Scientist: The target is an Hpt domain-containing protein from Andreprevotia: MFDPREELASIEATFVQLQQLLGMDMRGELLEAYFVTQDECLKRLAQALYAANSNEAVEAAHKLKGAAAQLGAAHMSVLCSQVEQHARAGRLDEVRRQWPPMSELAGQLGQALKR

The starting binder is an antibody Fv, numbered sequentially along each chain: VH: QVQLVESGGGLIQPGGSLRLSCAVSGFTGRKLLITWVRQAPGKGLEWVSVIAFNDFTYYADSVVGRFTISRDNSKNTLYLQMNSLRAEDTAVYYCASIDLSNLGSLPIDYWGQGTLVTVSS VL: DIQMTQSPSTLSASVGDRVTITCRASQSINTFLAWYQQKPGKAPKLLIYDDSTLQSGVPSRFSGSGSGTEFTLTISSLQPDDFATYYCQQAETFVGPTFGQGTKVDIK

Backbone model:
């Protein structure tokens, strides 16, 4: 189980770095965009698993991986990378096993950052 | 739609100065960085400069100390003051936008038509 | 600075051909890669960002893939409008973005 405090610290470091470069706080805009993308990608992934659509699972995981990396959500990015690799290999049973920890982390990020 | 229009290009002798302008419109509700990118004739693209929201400025090594980027928010216009021009500064100069409200990578999504600067004896 | 290296530098192809252009980054840039099309006398046009996301209005015959250090632009069935020079760009930062040297796609 990932420690959500580690994930949140990595995200905070991203915001600090961006504020130093830009001279303004972009936290609100980045979080809004991230959660729109997270929600869309998790919906797409769930639908892909239901339909046994490996290509769509790859695309959804790949997109969320990039969004998580941009935010500094390192653990989410690693989970997405694992899902993407399994989906490319057609191992949808492995993707389904990764769903609960991914969904839990997504919920924890939402609770900590959306409030 | 975002529009970027460059002006101020022309023929100048080495050591001379020139100021480029970039008029920006169509950006309502967007957080845009405006950057300068140049392209020498028959060559590839080279990033030149960008100005951040706090008016901090960043430059490519090839131009630092000679070029100054600035803006006038009342006119929605950016400027590139180019001093001590050299033959290798000959290029089409584009102003272009980076939309920070997009999630993901930071592509340059809108480009002006470019203005030609020729530095020749 | 992250160097971007494209291959090939030029290629000749016929209408209907599948065309593949490769871009390699000197260090990992995750998915932060953009592709541009440029025709003579025109400004570059954004085709793909986030390595694989098509910009609005770009035909579906264009696709991108890759991550980390190696990326590919594919045109599934080359059309007359696609003869142009293509550039990749590392889009990880707005300070000092770097471009590949370009790939010219010529008619065979």
């Amino acid at each position: 189980m990932f420690d959500p405090r580690e994930e949140l610290a990595s995200i905070e470091a991203t915001f600090v770095q961006l504020q130093q470069l830009l001279g303004m706080d972009m936290r609100g805009e980045l979080l809004e965009a991230y959660f729109v993308t997270q929600d869309e990608c998790l919906k797409r992934l769930a639908q892909a698993l239901y339909a046994a659509n490996s290509n769509e699972a790859v695309e959804a995981a790949h997109k969320l991986k990039g969004a998580a990396a941009q935010l500094g959500a390192a653990h989410m990015s690693v989970l997405c990378s694992q899902v993407e690799q399994h989906a490319r290999a057609g191992r949808l049973d492995e993707v389904r096993r990764q769903w609960p920890p991914m969904s839990e982390l997504a919920g924890q990020l939402g609770q900590a950052l959306k409030r | 739609q975002v529009q970027l229009v460059e002006s101020g290009g022309g023929l100048i002798q080495p050591g001379g100065s020139l100021r480029l302008s970039c008029a920006v419109s169509g950006f309502t509700g967007r957080k845009l960085l405006i950057t300068w990118v140049r392209q020498a004739p028959g060559k590839g693209l080279e990033w030149v400069s960008v100005i951040a929201f706090n008016d901090f400025t960043y430059y490519a090594d090839s131009v630092v100390g000679r070029f100054t980027i600035s803006r006038d928010n009342s006119k929605n216009t950016l400027y590139l003051q180019m001093n001590s021009l050299r033959a290798e500064d000959t290029a089409v100069y584009y102003c272009a936008s980076i939309d920070l409200s997009n999630l993901g990578s930071l592509p340059i999504d809108y480009w002006g038509q470019g203005t030609l600067v020729t530095v020749s004896s | 600075d992250i160097q971007m290296t494209q291959s090939p530098s030029t290629l000749s192809a016929s209408v209907g051909d599948r065309v593949t252009i490769t871009c390699r980054a000197s260090q990992s840039i995750n998915t932060f890669l953009a592709w541009y099309q440029q025709k003579p006398g025109k400004a570059p046009k954004l085709l793909i960002y986030d390595d694989s996301t098509l910009q609005s209005g770009v035909p579906s015959r264009f696709s991108g893939s890759g991550s980390g250090t190696e990326f590919t632009l594919t045109i599934s069935s080359l059309q007359p409008d696609d003869f142009a020079t293509y550039y990749c760009q590392q889009a990880e930062t707005f300070v000092g973005p770097t471009f590949g040297q370009g790939t010219k796609v010529d008619i065979k």

Where do they meet?

Colleague: On a helical surface and an adjoining loop. The heavy chain gathers around target Leu22 and Gly23, while the light chain covers target His62, Gly66, Ala69 and Gln70. Every structure and change in binding here is computed rather than measured.

Scientist: With the starting design as the reference, would light Thr31 to Leu mature affinity?

Colleague: No, it erodes predicted affinity. Thr31, in CDR-L1, rests against target Gly66, and the Leu design has no reliable pose. Leucine may be too bulky so near the helix backbone.

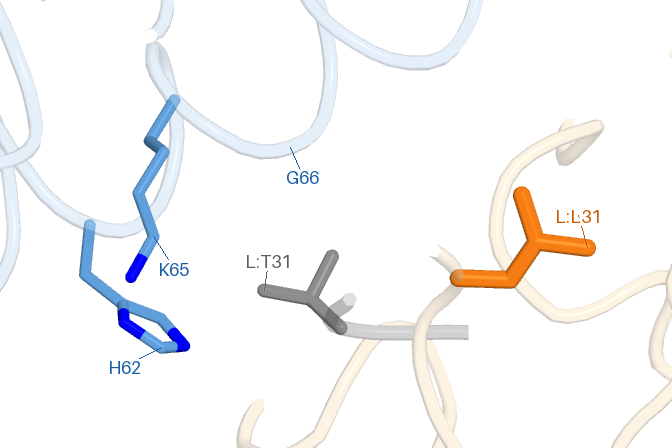
Light Thr31 to Leu, overlaid on the reference pose, with the old side chain gray, the new one orange, and target His62, Lys65 and Gly66 blue. Here and below, any dashes link polar atoms that lie close in one sampled model; the text counts only contacts that most of the models share.

Scientist: Give me a call on light Phe32 to Leu: keep, cut, or indifferent?

Colleague: Cut; predicted binding worsens. The ring lies against target Ala69 and Gln70. Leucine's placement is uncertain, but it probably cannot supply the same broad, flat surface.

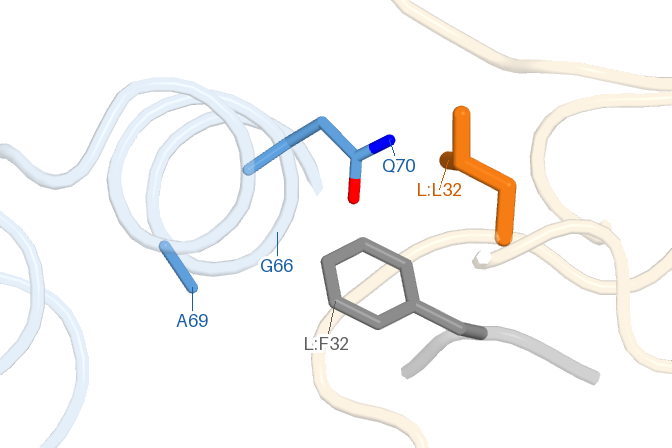
Light Phe32 to Leu, with target Gly66, Ala69 and Gln70.

Scientist: True or false: heavy Leu100 to Asn would cost some binding.

Colleague: True, the prediction is a loss. This CDR-H3 leucine meets target Leu22. No dependable pose emerges with asparagine, whose polar amide likely suits that hydrophobic neighbour poorly.

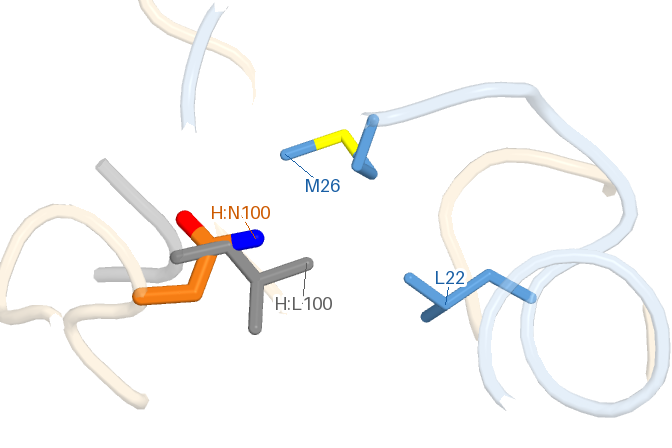
Heavy Leu100 to Asn, overlaid on the reference pose, with target Leu22 and Met26.

Scientist: Assume heavy Asn54 to Gln and Gly104 to Asn, plus light Phe32 to Gln and Phe94 to Ser. Does binding drop?

Colleague: Yes, it's predicted to drop. In the reference, Asn54 touches target Gly23, Gly104's backbone hydrogen-bonds to target Gln70, and Phe94 covers target Leu21 and Leu22. The new pose is unresolved. Losing both aromatic rings could hurt, but blame cannot be apportioned.

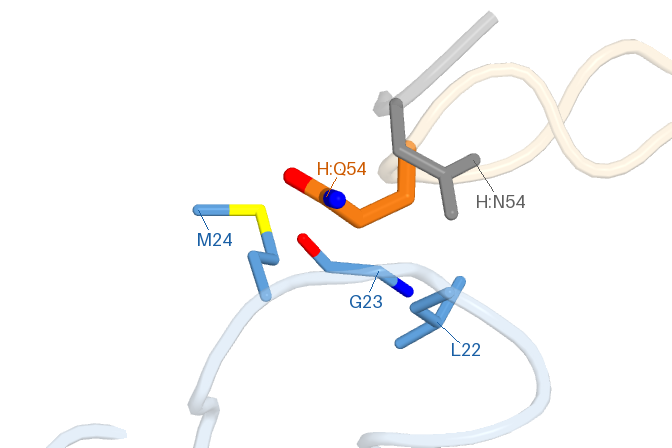
Heavy Asn54 to Gln, overlaid on the reference pose, with target Leu22, Gly23 and Met24.

Scientist: Hypothetically, would heavy Asn54 to Gln and Leu103 to Phe, with light Phe32 to Ser and Ser52 to Gly, be better or worse?

Colleague: Worse, as modelled, with no trustworthy pose. Leu103 only grazes target Gln70, as Ser52 does target His62. Phe32's missing ring is a suspect, since replacing it alone also hurts, though the others may contribute.

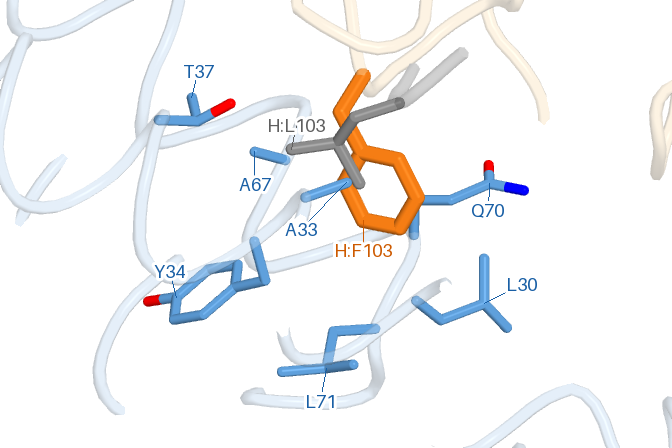
Heavy Leu103 to Phe, with target residues including Leu30, Ala33, Tyr34 and Gln70.

Scientist: Classify binding after heavy Gly104 to Asp: increased, decreased, or unchanged?

Colleague: Decreased, by prediction. Whether the backbone hydrogen bond to target Gln70 survives is unclear. Aspartate may bring a charge into the interface without an adequate partner.

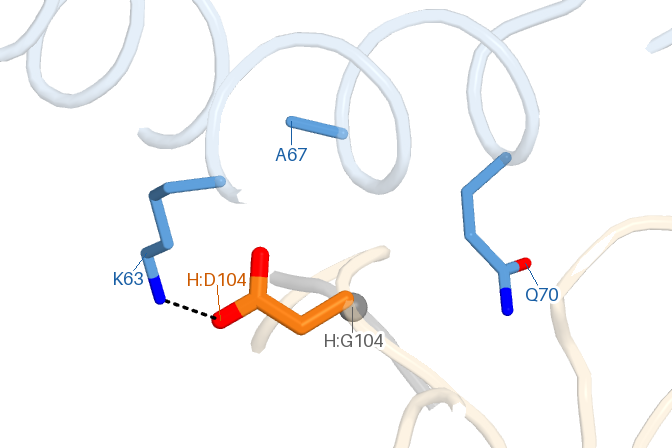
Heavy Gly104 to Asp, with target Lys63, Ala67 and Gln70.

Scientist: Would light Thr31 to Asn count as affinity-maturing?

Colleague: No, predicted affinity stays about flat, so the reference stands. Asparagine still sits against target Gly66, although light Phe32 loses touch with target Ala69. The position seems to tolerate a compact polar residue.

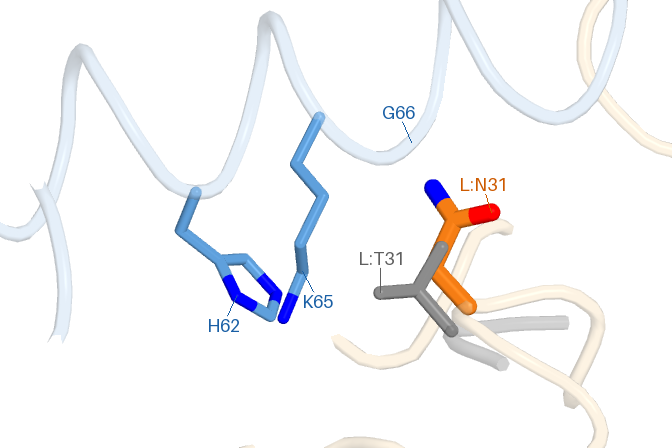
Light Thr31 to Asn, with target His62, Lys65 and Gly66.

Scientist: Heavy Tyr58 to Trp: keep, cut, or indifferent?

Colleague: Cut; binding is expected to worsen. Tyr58, in CDR-H2, hydrogen-bonds to the backbone of target Leu21. Tryptophan cannot be placed with confidence; it is larger and lacks the hydroxyl, so it probably cannot reproduce that bond.

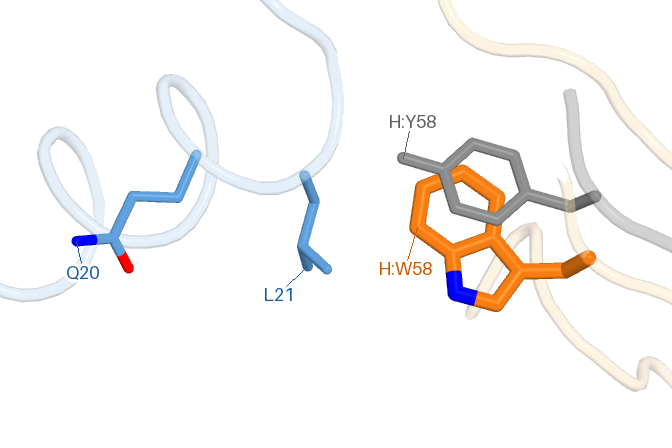
Heavy Tyr58 to Trp, with target Gln20 and Leu21.

Scientist: True or false: heavy Lys31 to Leu, Leu33 to Tyr and Tyr58 to Trp, with light Asp51 to Leu, would cost binding.

Colleague: True, computed binding falls and the pose is uncertain. Leucines cannot replace Lys31's salt bridge to target Glu29 or Asp51's hydrogen bond to target His62, and tyrosine might crowd target Leu22, which Leu33 touches. Since Trp58 hurts alone, the others' shares are unknown.

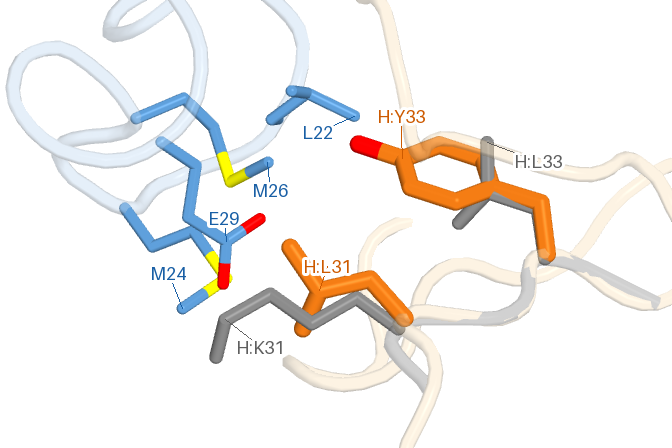
Heavy Lys31 to Leu and Leu33 to Tyr, overlaid on the reference pose, with target Leu22, Met24, Met26 and Glu29.

Scientist: Suppose light Asp51 to Asn is introduced. Does binding drop?

Colleague: Yes, a drop is predicted. This CDR-L2 aspartate both nestles against and hydrogen-bonds to target His62. Asparagine is similarly shaped yet yields no convincing pose, suggesting the carboxylate itself matters.

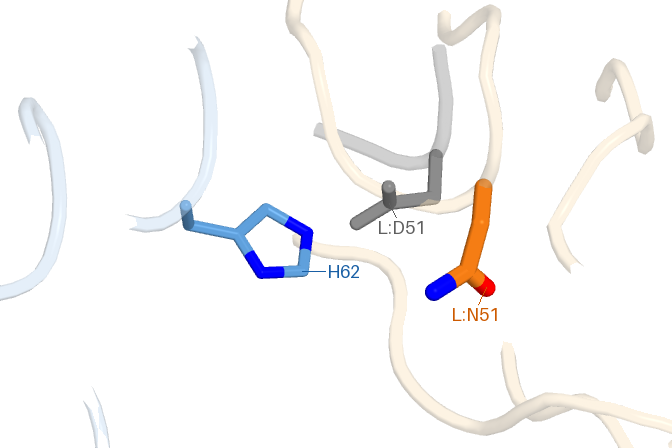
Light Asp51 to Asn, with target His62.

Scientist: Would heavy Leu33 to Tyr, Leu100 to Val, Leu103 to Asn and Gly104 to Asn together be better or worse?

Colleague: Predicted to be worse. Leu33 and Leu100 both press on target Leu22, while positions 103 and 104 lie by target Gln70. Disturbing both patches may be too much, but no substitution is isolated and the new contacts are unknown.

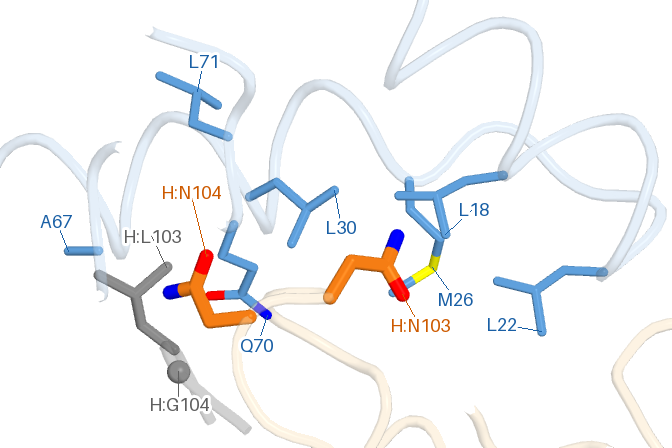
Heavy Leu103 to Asn and Gly104 to Asn, overlaid on the reference pose, with target residues including Leu30, Ala67 and Gln70.

Scientist: How would you classify binding with light Asp51 to Val?

Colleague: Decreased in the prediction, with the pose in doubt. Valine's side chain cannot hydrogen-bond to target His62, and hydrophobic contact apparently does not compensate.

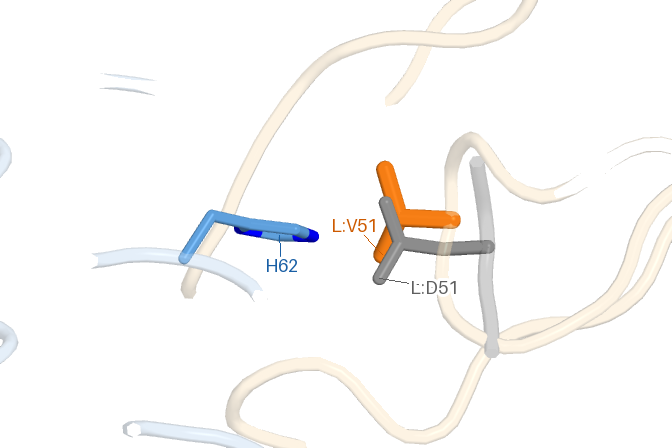
Light Asp51 to Val, with target His62.

Scientist: Is light Asp50 to His an affinity-maturing change?

Colleague: No, modelled affinity erodes. Asp50 merely brushes target His62, and histidine gives no settled pose, so the contacts don't explain this result.

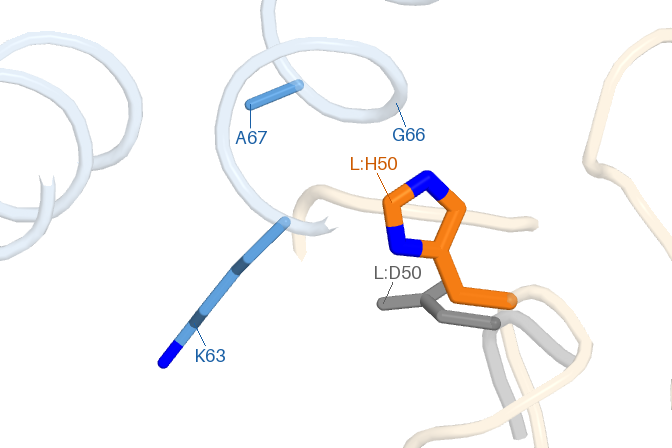
Light Asp50 to His, with target Lys63, Gly66 and Ala67.

Scientist: Your call on light Asp51 to Tyr?

Colleague: Cut; computed binding worsens. A ring could in principle stack on target His62, but no credible pose appears. Every replacement so far is consistent with a preference for a short, acidic partner.

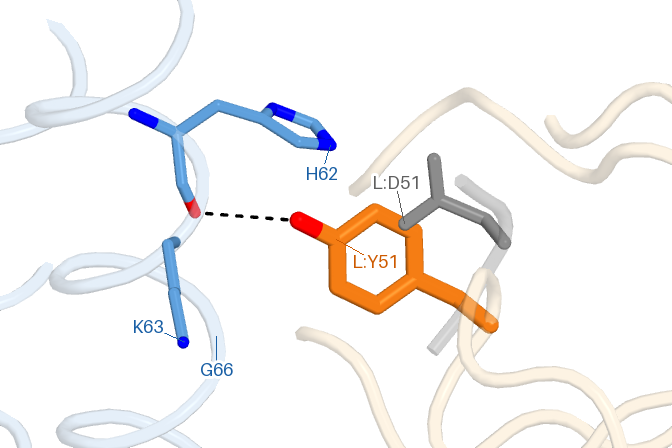
Light Asp51 to Tyr, with target His62, Lys63 and Gly66.

Scientist: True or false: heavy Gly104 to Thr would cost binding.

Colleague: False; it gains predicted binding and becomes the reference. The backbone hydrogen bond to target Gln70 gives way to a faint touch, and heavy Asn54 loses its packing on target Gly23. Those contacts don't account for the gain, but glycine is evidently dispensable.

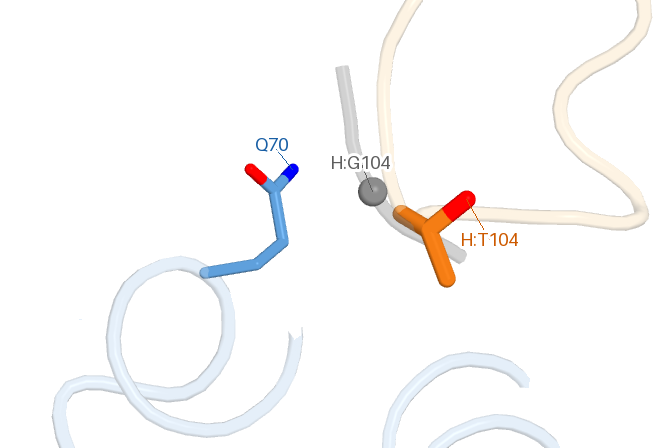
Heavy Gly104 to Thr, with target Gln70.

Scientist: Assume that reference takes heavy Phe56 to Asn, Leu103 to Ala and Thr104 to Leu, plus light Thr31 to Val. Does binding drop?

Colleague: No, it's predicted to rise, and all four carry forward. Leu104 packs against target Ala33, Tyr34 and Gln70, where threonine hardly reached. Ala103 settles against target Glu29 and Leu30, replacing leucine's glancing contacts. Asn56 trades phenylalanine's contact with target Gly23 for a slight approach to Gln20 and Leu21. Val31, shaped like threonine, keeps target His62 and Gly66.

Elsewhere, heavy Asn54 regains packing on target Gly23 but loses a hydrogen bond to its backbone. Heavy Lys31 leaves target Met26, and light Ser67 loses its bond to target Lys65. Better hydrophobic filling by CDR-H3 is a plausible cause, though no substitution can claim the credit alone.

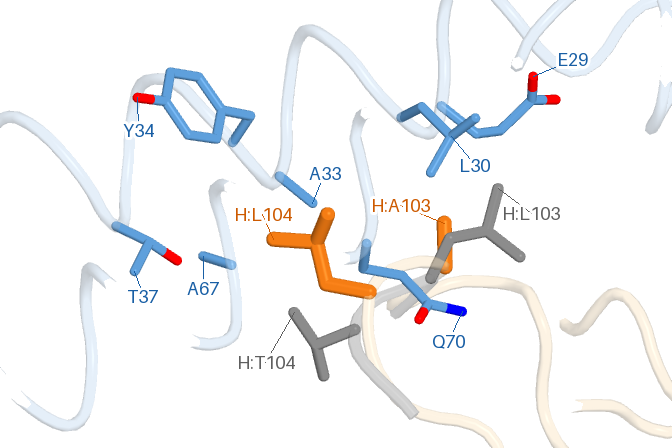
Heavy Thr104 to Leu and Leu103 to Ala, with target residues including Glu29, Leu30, Ala33, Tyr34 and Gln70.

Scientist: Hypothetically, would heavy Asn54 to Lys leave this new reference worse at binding the target, or better?

Colleague: Better, according to the prediction, so it stays. Asparagine touches target Leu22 and Gly23; lysine keeps only Gly23. Heavy Phe53 gains target Gly23 and heavy Lys31 recovers target Met26, while heavy Ala103 loses target Glu29. Lysine shows no salt bridge, so the benefit may come from its neighbours settling differently.

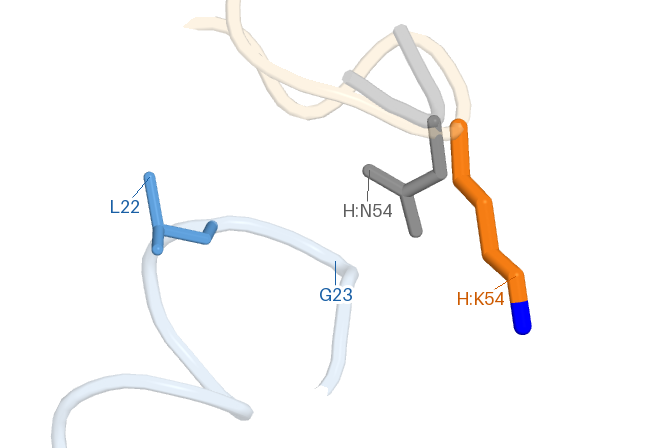
Heavy Asn54 to Lys, with target Leu22 and Gly23.

Scientist: Which design is best overall?

Colleague: That last one, predicted to bind far better than the start, with moderate confidence in its interface. It carries heavy Lys54, Asn56, Ala103 and Leu104, and light Val31: VH: QVQLVESGGGLIQPGGSLRLSCAVSGFTGRKLLITWVRQAPGKGLEWVSVIAFKDNTYYADSVVGRFTISRDNSKNTLYLQMNSLRAEDTAVYYCASIDLSNALSLPIDYWGQGTLVTVSS VL: DIQMTQSPSTLSASVGDRVTITCRASQSINVFLAWYQQKPGKAPKLLIYDDSTLQSGVPSRFSGSGSGTEFTLTISSLQPDDFATYYCQQAETFVGPTFGQGTKVDIK

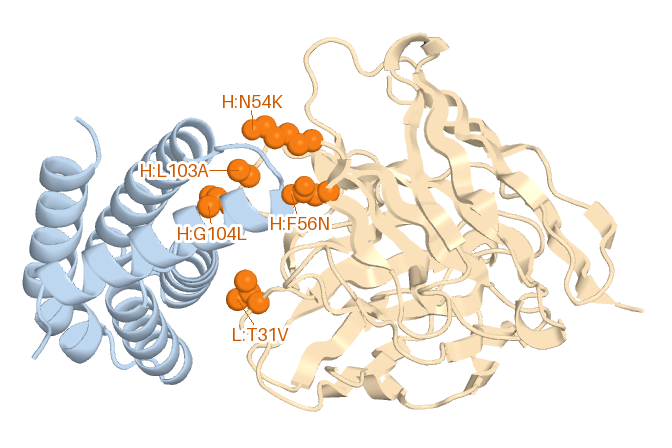
The final complex, target pale blue and binder pale orange, with side chains that differ from the start as orange spheres.

Scientist: So what does this target want from a binder?

Colleague: The predictions favor a hydrophobic collar around target Leu22, built from heavy Leu33, Ala52, Phe53 and Leu100 and light Phe94. They also favor heavy Leu104, beside a small Ala103, reaching target Leu30, Ala33, Tyr34, Ala67 and Gln70, though that pair is only seen within a combination. Light Phe32 should stay aromatic over target Ala69 and Gln70, light position 31 compact, and heavy position 54 does better with lysine than asparagine.

The modelled polar anchors are light Asp51 to target His62, heavy Lys31 to target Glu29, and heavy Tyr58 and Asn56 to the target backbone around Leu21. The predictions argue against replacing light Asp51 or heavy Tyr58, and against histidine at light 50, leucine at light 31, a polar residue at heavy 100 or an acid at heavy 104.